The starting design was a 77-residue minibinder that lay with two helices and nearby loops against a mostly helical patch of its target, a DUF4364 family protein from Eubacteriales.

Starting binder: MLEIIDEDDDSTVYRLIADDGTYILRKTADGRLFLYREGEEDDDRALAVLEPSVADSFLAGLKKDPDAALDAIFALQ

Target: MKNSLQLAESKLIIMYMLHKINLPMSLSYIQEFALSYEYMDYFSLSNYLSELADSDYIIKNIEHNKTTYTISKKGYKTLSLFENLIPNSIKEKINEYVAINKNQIKKDLDIIANFTENNNEYTVKCAVYEDKKPLIELSLKVASKKYANTICDNWKKDASKYYLSFMKTLLNSDENKSH

In silico complex, binder last:
């Protein structure tokens, strides 16, 4: 017999947030929300996400070496039955978080920057997608982890600047360089 | 299907027919909700015990979608 005397409010809160944001969310964004509002600690959040995924209430998505979570159809059905168990004050905070952060979360889903090591070489992969179509994809071999990290960090910070710079350079002919 | 099968001052007893079998629920006077497999209604055989704060919501959920609400009782603790 289980000794649980109540449904886990924290699991319902996670499902409600994923439903309201209506975008794949990375672990880091879910952590930012959960910790900023002090609803659960880091280890509890990781356990809840694993348990929810194992029970098919949420879906773990892996695209382009990025892990995100979405609510499943099963999770939405259960949320619709038990949403009233979430205090209205918490729902209001979730709705505010979504309103403030949704556009940035959407932008971050479109930006890829990571690297892998093979035989003392590092392969850096950087990309920008728009509506799941690539605007630019770049693969670079570099000799050090430090360079790989620097490139990834710079890409995440300002990928559109680099895209525009590549476009200007590639569209610029020798005829345009004359002075 | 959820139906009341017994009711007195101490408790209300429900029978639940679900896809995987029949369950008995007892809501006690203090508002707790006990879930049993049919024929195993001893307190030490309860499959779940729900606190008063959530018991009525689960009963309502069991009326709407018994299999989804049962799954939630076992999965979202």
């Amino acid at each position: 017999m289980k000794n649980s005397l109540q449904l886990a409010e924290s699991k319902l809160i996670i499902m409600y947030m994923l439903h309201k944001i209506n975008l794949p969310m990375s672990l880091s964004y879910i952590q930012e929300f959960a910790l900023s509002y002090e609803y659960m600690d880091y280890f509890s959040l990781s356990n809840y996400l694993s348990e929810l995924a194992d029970s098919d209430y949420i879906i773990k998505n892996i695209e382009h070496n990025k892990t995100t979570y979405t609510i499943s159809k099963k999770g939405y059905k259960t949320l619709s039955l038990f949403e009233n168990l979430i205090p209205n004050s918490i729902k209001e905070k979730i709705n505010e978080y979504v309103a403030i952060n949704k556009n940035q979360i959407k932008k971050d889903l479109d930006i890829i920057a990571n690297f892998t090591e093979n035989n003392n070489e590092y392969t850096v992969k950087c990309a920008v997608y728009e509506d799941k179509k690539p605007l630019i994809e770049l693969s670079l071999k570099v000799a050090s982890k430090k360079y790989a990290n620097t490139i990834c960090d710079n890409w995440k910070k300002d990928a559109s600047k680099y895209y525009l710079s590549f476009m200007k350079t590639l569209l610029n002919s020798d005829e345009n360089k004359s002075h | 299907m959820l139906e009341i099968i017994d009711e007195d001052d101490d408790s209300t007893v429900y029978r639940l027919i679900a896809d995987d079998g029949t369950y008995i629920l007892r809501k006690t006077a203090d508002g707790r909700l006990f879930l049993y497999r049919e024929g195993e209604e001893d307190d030490d055989r309860a499959l779940a015990v729900l606190e008063p704060s959530v018991a009525d919501s689960f009963l309502a959920g069991l009326k709407k979608d018994p299999d989804a609400a049962l799954d939630a009782i076992f999965a979202l603790q």

No experiments were involved; all structures and binding effects were computed. The binder's first helix rested on target Leu7, Leu81, Phe82 and Leu85, while the second ran past target Lys77, Lys74 and Tyr57 toward Ala8 and Lys11. Each trial edited the reference, meaning the best binder up to that point.

Trial 1 was Glu51Gln + Leu76Ile. Glu51, in a loop, touched target Gln6 and shared a backbone hydrogen bond with Leu5. Leu76, in the second helix, touched target Leu7, Lys11, Met15 and Tyr57, with a backbone bond to Ala8. By prediction, the mutant should bind less avidly than the reference. Gln51 only grazed target Ser4, and Ile76 held only Ala8. Both positions lost contacts, so either could have been responsible.

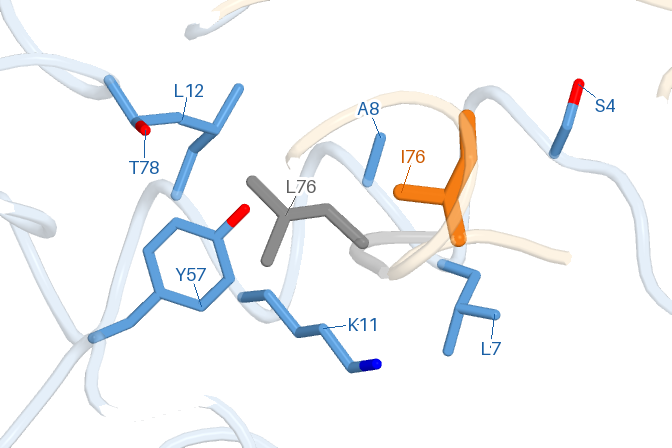
Leu76Ile near target Leu7, Ala8 and Lys11, with the old side chain gray, the new one orange and target residues blue. Dashes in these pictures mark polar contacts in a single prediction; the discussion ignores those that don't recur across predictions.

Trial 2, Glu51Val, changed only the loop residue beside target Leu5 and Gln6. The variant was predicted to bind about as well, and the reference stayed. Val51 merely brushed target Asn3 and Leu5, while binder Phe58 and Leu76 made some new nonpolar contacts. The glutamate appeared dispensable.

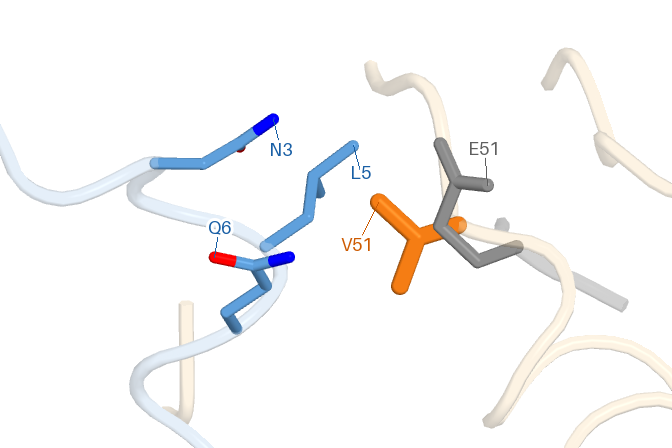
Glu51Val beside target Asn3, Leu5 and Gln6.

Trial 3 was Lys64Arg + Leu76Gly. Lys64, in the first helix, lay against target Leu81, and Leu76 still spanned target Leu7, Lys11, Met15 and Tyr57. The variant's computed affinity probably sank below the reference. Arg64 kept Leu81 and added a hydrogen bond to the backbone of target Ser80, but Gly76 scarcely reached the target. Glycine offers no side chain and weakens helices, making it the likelier cause.

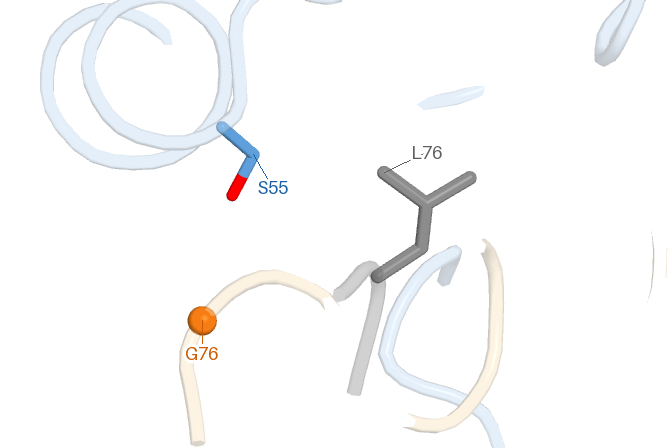
Leu76Gly near target Ser55, with the old binder superimposed on the new pose.

Trial 4, Arg45Lys, changed a loop residue with no lasting target contact. The mutant was expected to bind just as the reference did, and was not kept. Lys45 also stayed clear of the target, so exchanging one positive residue for another presumably mattered little.

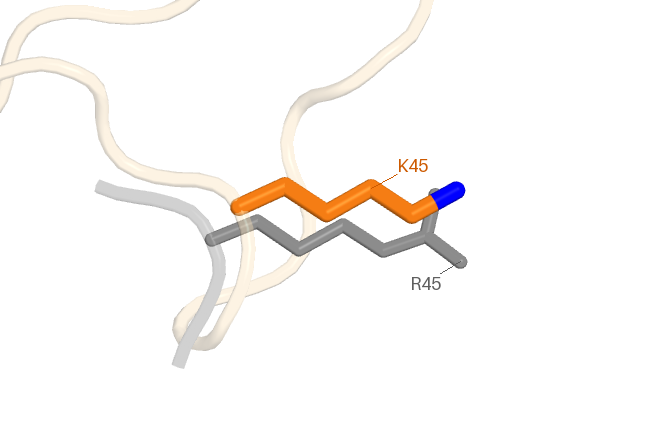
Arg45Lys, with no target residue near enough to draw.

Trial 5, Val54Met, changed a first-helix residue that touched target Leu85. The variant was predicted to bind better and became the reference. Met54 lay against target Ser4 and Leu5 instead, and binder Leu76 shifted its packing from target Leu7 and Met15 to Ala8 and Leu12. The longer, flexible side chain probably reached surface that valine could not.

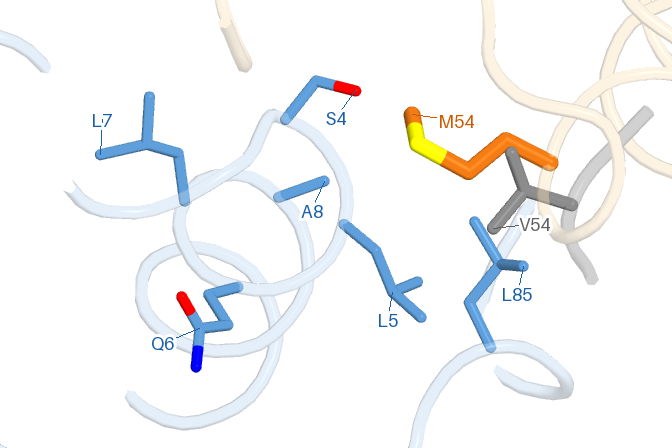
Val54Met among target Ser4, Leu5 and Leu85.

Trial 6, Gly61Arg, changed a first-helix residue that just skimmed target Leu81 and Phe82. Predicted affinity sank far below the reference. The complex could not be modelled with confidence, so no new contacts could be read. Plausibly, this close approach to nonpolar residues left no room for a large, charged group.

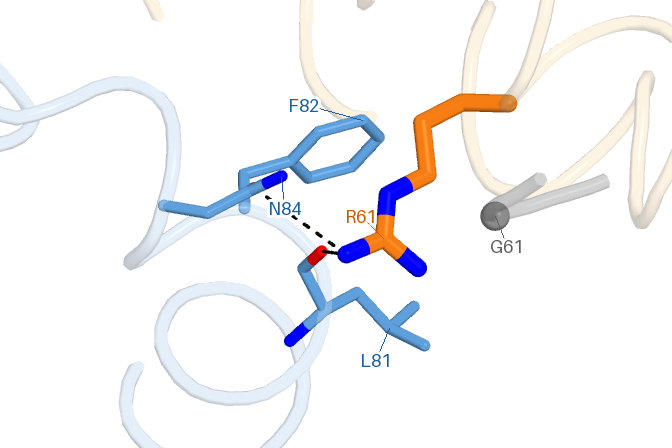
Gly61Arg near target Leu81, Phe82 and Asn84.

Trial 7 was Ala72Ile, in the second helix. Ala72 touched target Phe82, and its backbone hydrogen-bonded to Tyr57. By prediction, the mutant should bind far less avidly. Again no reliable binding arrangement emerged. Isoleucine branches right beside the backbone, a shape that may have fitted this spot poorly.

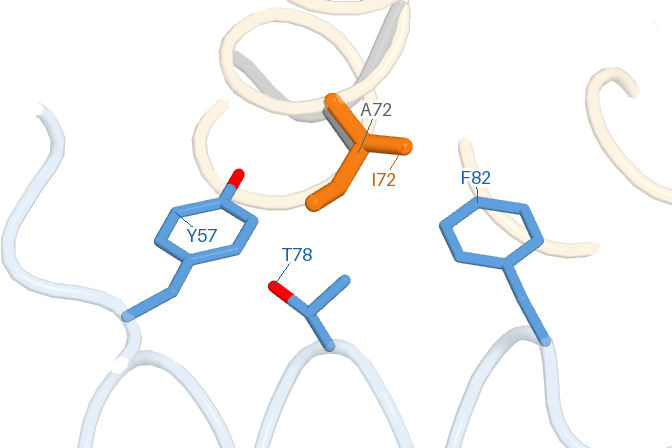
Ala72Ile near target Tyr57, Thr78 and Phe82, with the variant superimposed on the earlier design's pose.

Trial 8, Phe58Asn, replaced a first-helix ring that rested on target Phe82. The variant was computed to bind far worse. Asn58 still touched Phe82, so the contacts alone did not explain the drop. A small polar amide was probably a poor substitute for an aromatic ring against this hydrophobic surface.

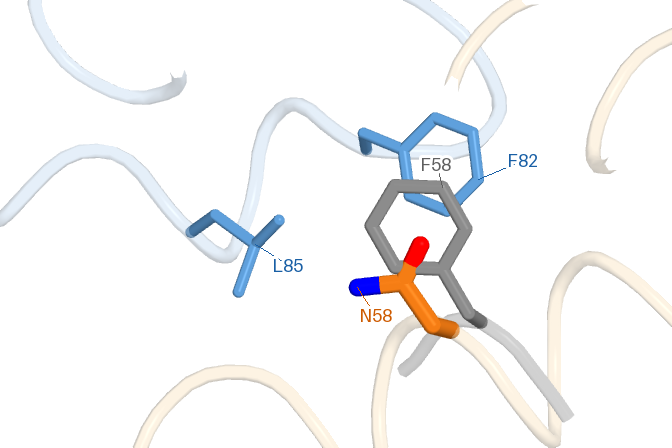
Phe58Asn beside target Phe82 and Leu85.

Trial 9, Ala68Ile, changed a second-helix residue that touched only target Lys77. Predicted affinity probably rose above the reference, and the edit was carried forward with Met54. Ile68 reached target Lys77, Thr78 and Leu81. The added packing apparently outweighed the loss of binder Asp65's salt bridge to Lys77 and of hydrogen bonds from binder Asp71 and Ala72 to Tyr57.

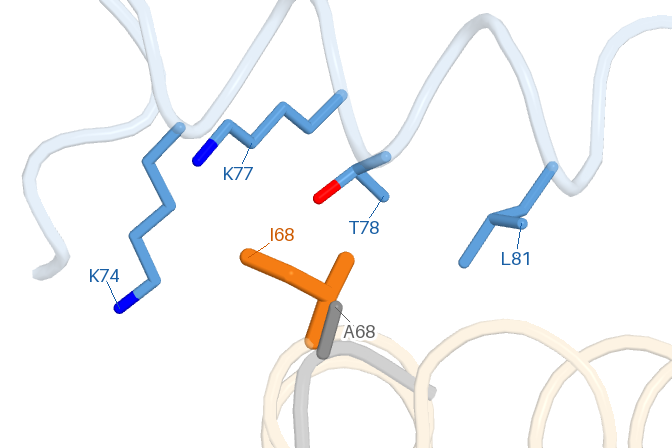
Ala68Ile against target Lys77, Thr78 and Leu81.

Trial 10 was Ala72Phe + Ala75Ser, both in the second helix. Ala72 touched target Phe82, while Ala75 touched target Tyr57 and bonded to Lys11 through its backbone. The mutant was expected to bind more avidly and became the reference. Phe72 nestled among target Ala8, Leu12, Tyr57, Thr78 and Phe82 and restored the backbone bond to Tyr57. Ser75 kept alanine's contacts, while binder Leu76 gave up target Lys11 and Leu12 and regained Leu7. A flat ring probably filled a hollow that branched isoleucine had not suited, although neither edit was tested alone.

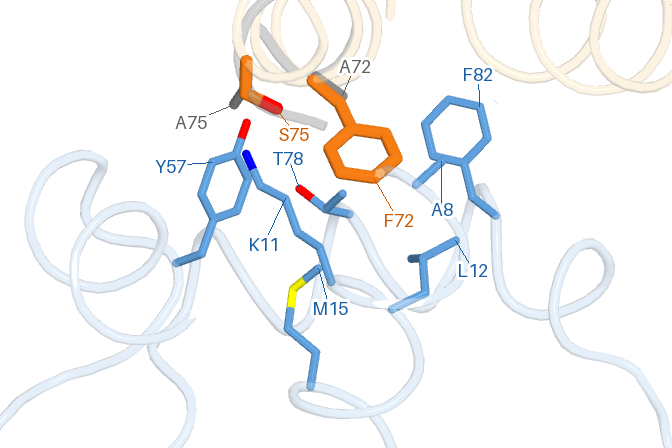
Ala72Phe + Ala75Ser among target Ala8, Lys11, Leu12, Tyr57, Thr78 and Phe82.

Trial 11 was Lys64Arg by itself, where the lysine still lay on target Leu81. The variant was predicted to bind about as well, leaving the reference unchanged. Arg64 made the same contact. This supported blaming glycine in trial 3, though the background now differed.

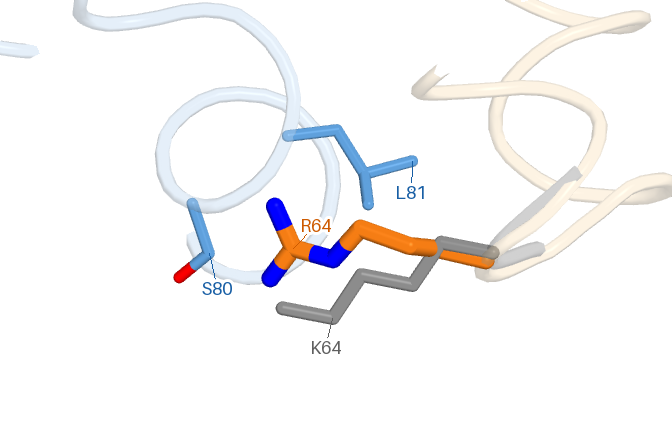
Lys64Arg beside target Ser80 and Leu81.

Trial 12 was Glu51His + Ala69Met. Glu51 now only grazed target Asn3, Ser4 and Leu5, and Ala69, in the second helix, touched target Phe82. Computed affinity fell far below the reference. His51 settled on target Leu5 and Met69 on Leu81 and Phe82, but binder Asp65 and Ile68 both lost Leu81. Methionine may have crowded its neighbours off the target, though histidine could not be ruled out.

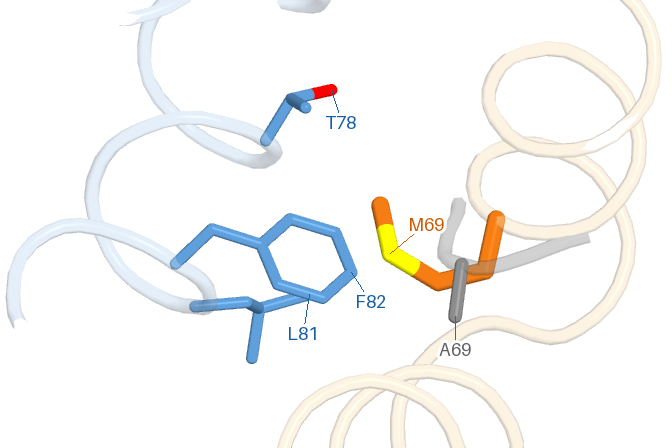
Ala69Met near target Thr78, Leu81 and Phe82.

Trial 13 was Lys64Phe + Phe72Ser. Lys64 touched target Leu81, and Phe72 occupied the hollow between target Ala8, Leu12, Tyr57, Thr78 and Phe82. By prediction, the mutant should bind far less avidly. Phe64 found no stable contact. Ser72 gained a hydrogen bond to target Thr78 but no longer packed against Ala8, Leu12 or Tyr57, and binder Met54 left target Ser4 and Leu5. Emptying the hollow was the likelier cause, though the edits were not separated.

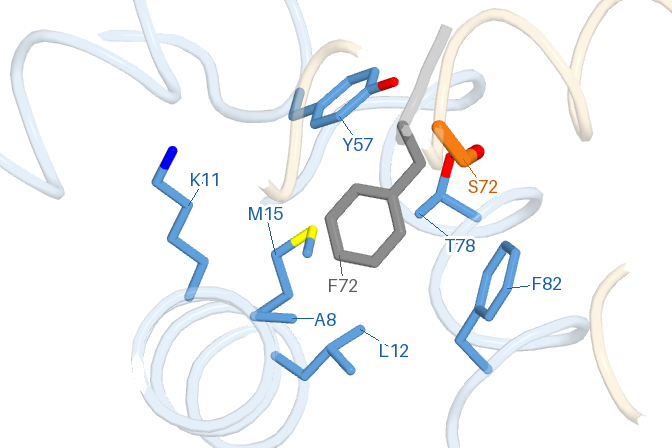
Phe72Ser among target Ala8, Leu12, Tyr57, Thr78 and Phe82.

Trial 14, Leu76Glu, changed a residue now resting on target Leu7 and Ala8. The variant was predicted to bind far worse. Glu76 kept both contacts and added a hydrogen bond to the Ala8 backbone and a salt bridge to target Lys11, while binder Ser75 lost its bond to Lys11. Pulling a carboxylate out of water beside nonpolar residues probably cost more than the new bonds repaid.

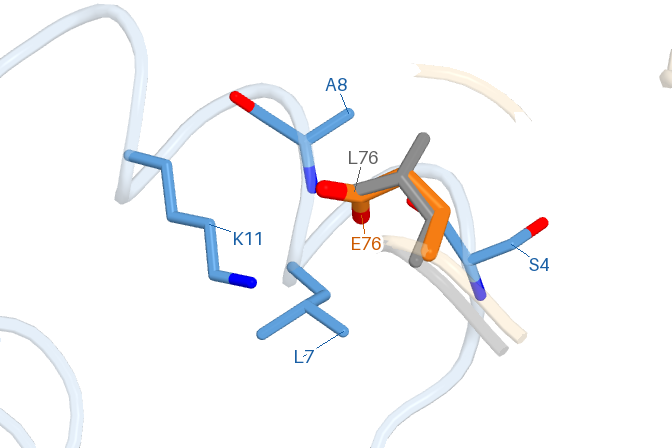
Leu76Glu near target Leu7, Ala8 and Lys11.

Trial 15 was Lys64Asn + Gln77Met. Lys64 lay on target Leu81, and Gln77, the binder's last residue, brushed target Ser4. Predicted affinity probably stayed level with the reference, which was retained. Asn64 made only faint contact with Leu81, as did Met77 with Ser4. Both positions seemed peripheral.

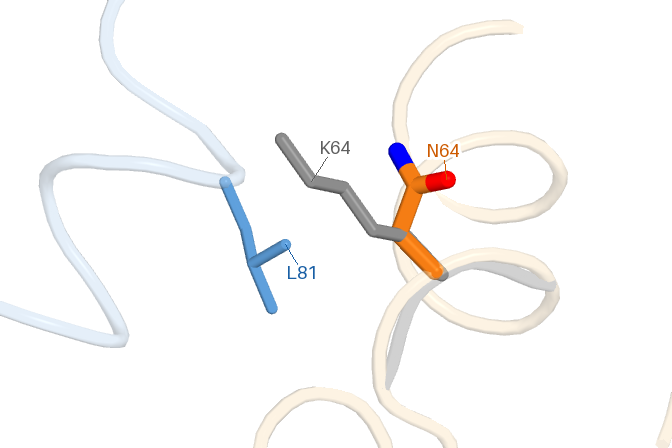
Lys64Asn beside target Leu81.

Trial 16 was Ile68Trp + Phe72Tyr. Ile68 covered target Lys77, Thr78 and Leu81, and Phe72 sat in its hollow beside target Tyr57 and Phe82. The mutant was expected to bind far less avidly. Trp68 lay on target Lys74 and Lys77, abandoning Thr78 and Leu81. Tyr72 kept the ring's contacts, reached target Met15 and hydrogen-bonded to the Ala8 backbone, while binder Ser75 lost its bond to Lys11. An oversized tryptophan, a buried hydroxyl or both could have been responsible.

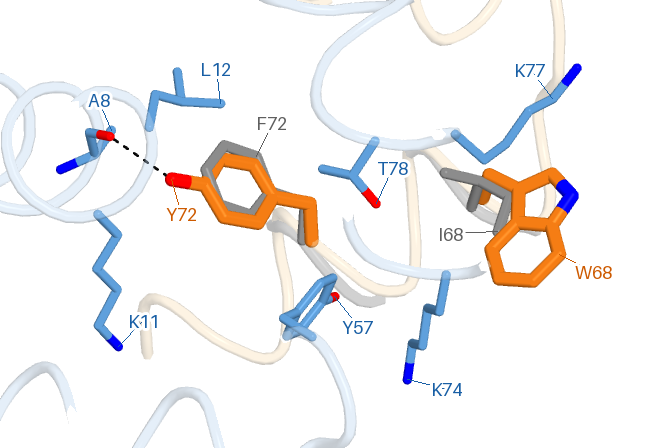
Ile68Trp + Phe72Tyr near target Ala8, Leu12, Tyr57, Lys74, Lys77 and Thr78.

The best design overall came from trial 10 and carried Val54Met + Ala68Ile + Ala72Phe + Ala75Ser. Its interface was modelled with confidence, and it was predicted to bind far better than the starting design.

Final binder: MLEIIDEDDDSTVYRLIADDGTYILRKTADGRLFLYREGEEDDDRALAVLEPSMADSFLAGLKKDPDIALDFIFSLQ

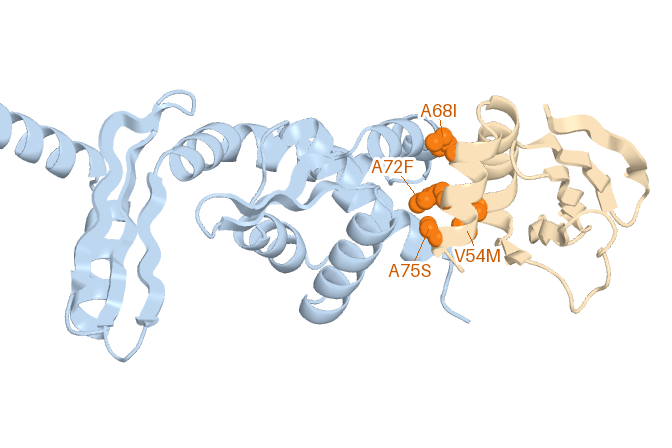
The final complex, with the target pale blue, the binder pale orange and side chains changed from the start as orange spheres.

For this target, the predictions favored well-fitted hydrophobic side chains. On the binder's second helix, that meant phenylalanine at 72 between target Ala8, Leu12, Tyr57, Thr78 and Phe82, isoleucine at 68 across target Lys77, Thr78 and Leu81, and leucine at 76 on target Leu7 and Ala8. On the first helix, it meant phenylalanine at 58 against target Phe82 and Leu85, and methionine at 54 reaching target Ser4 and Leu5. Around this core, binder Ser57, Asp71 and Ser75 supplied polar links to target Asn84, Lys74 and Lys11. Binder positions 45, 51, 64 and 77 tolerated at least some changes.

The predictions argued against arginine at binder position 61, isoleucine at 72, asparagine at 58 and glutamate at 76. Less certainly, because the edits came in pairs, they favored keeping 69 small and avoiding tryptophan at 68, serine or tyrosine at 72, and isoleucine or glycine at 76. A new hydrogen bond or salt bridge was no guarantee of stronger predicted binding, particularly where it put a polar group into the nonpolar core.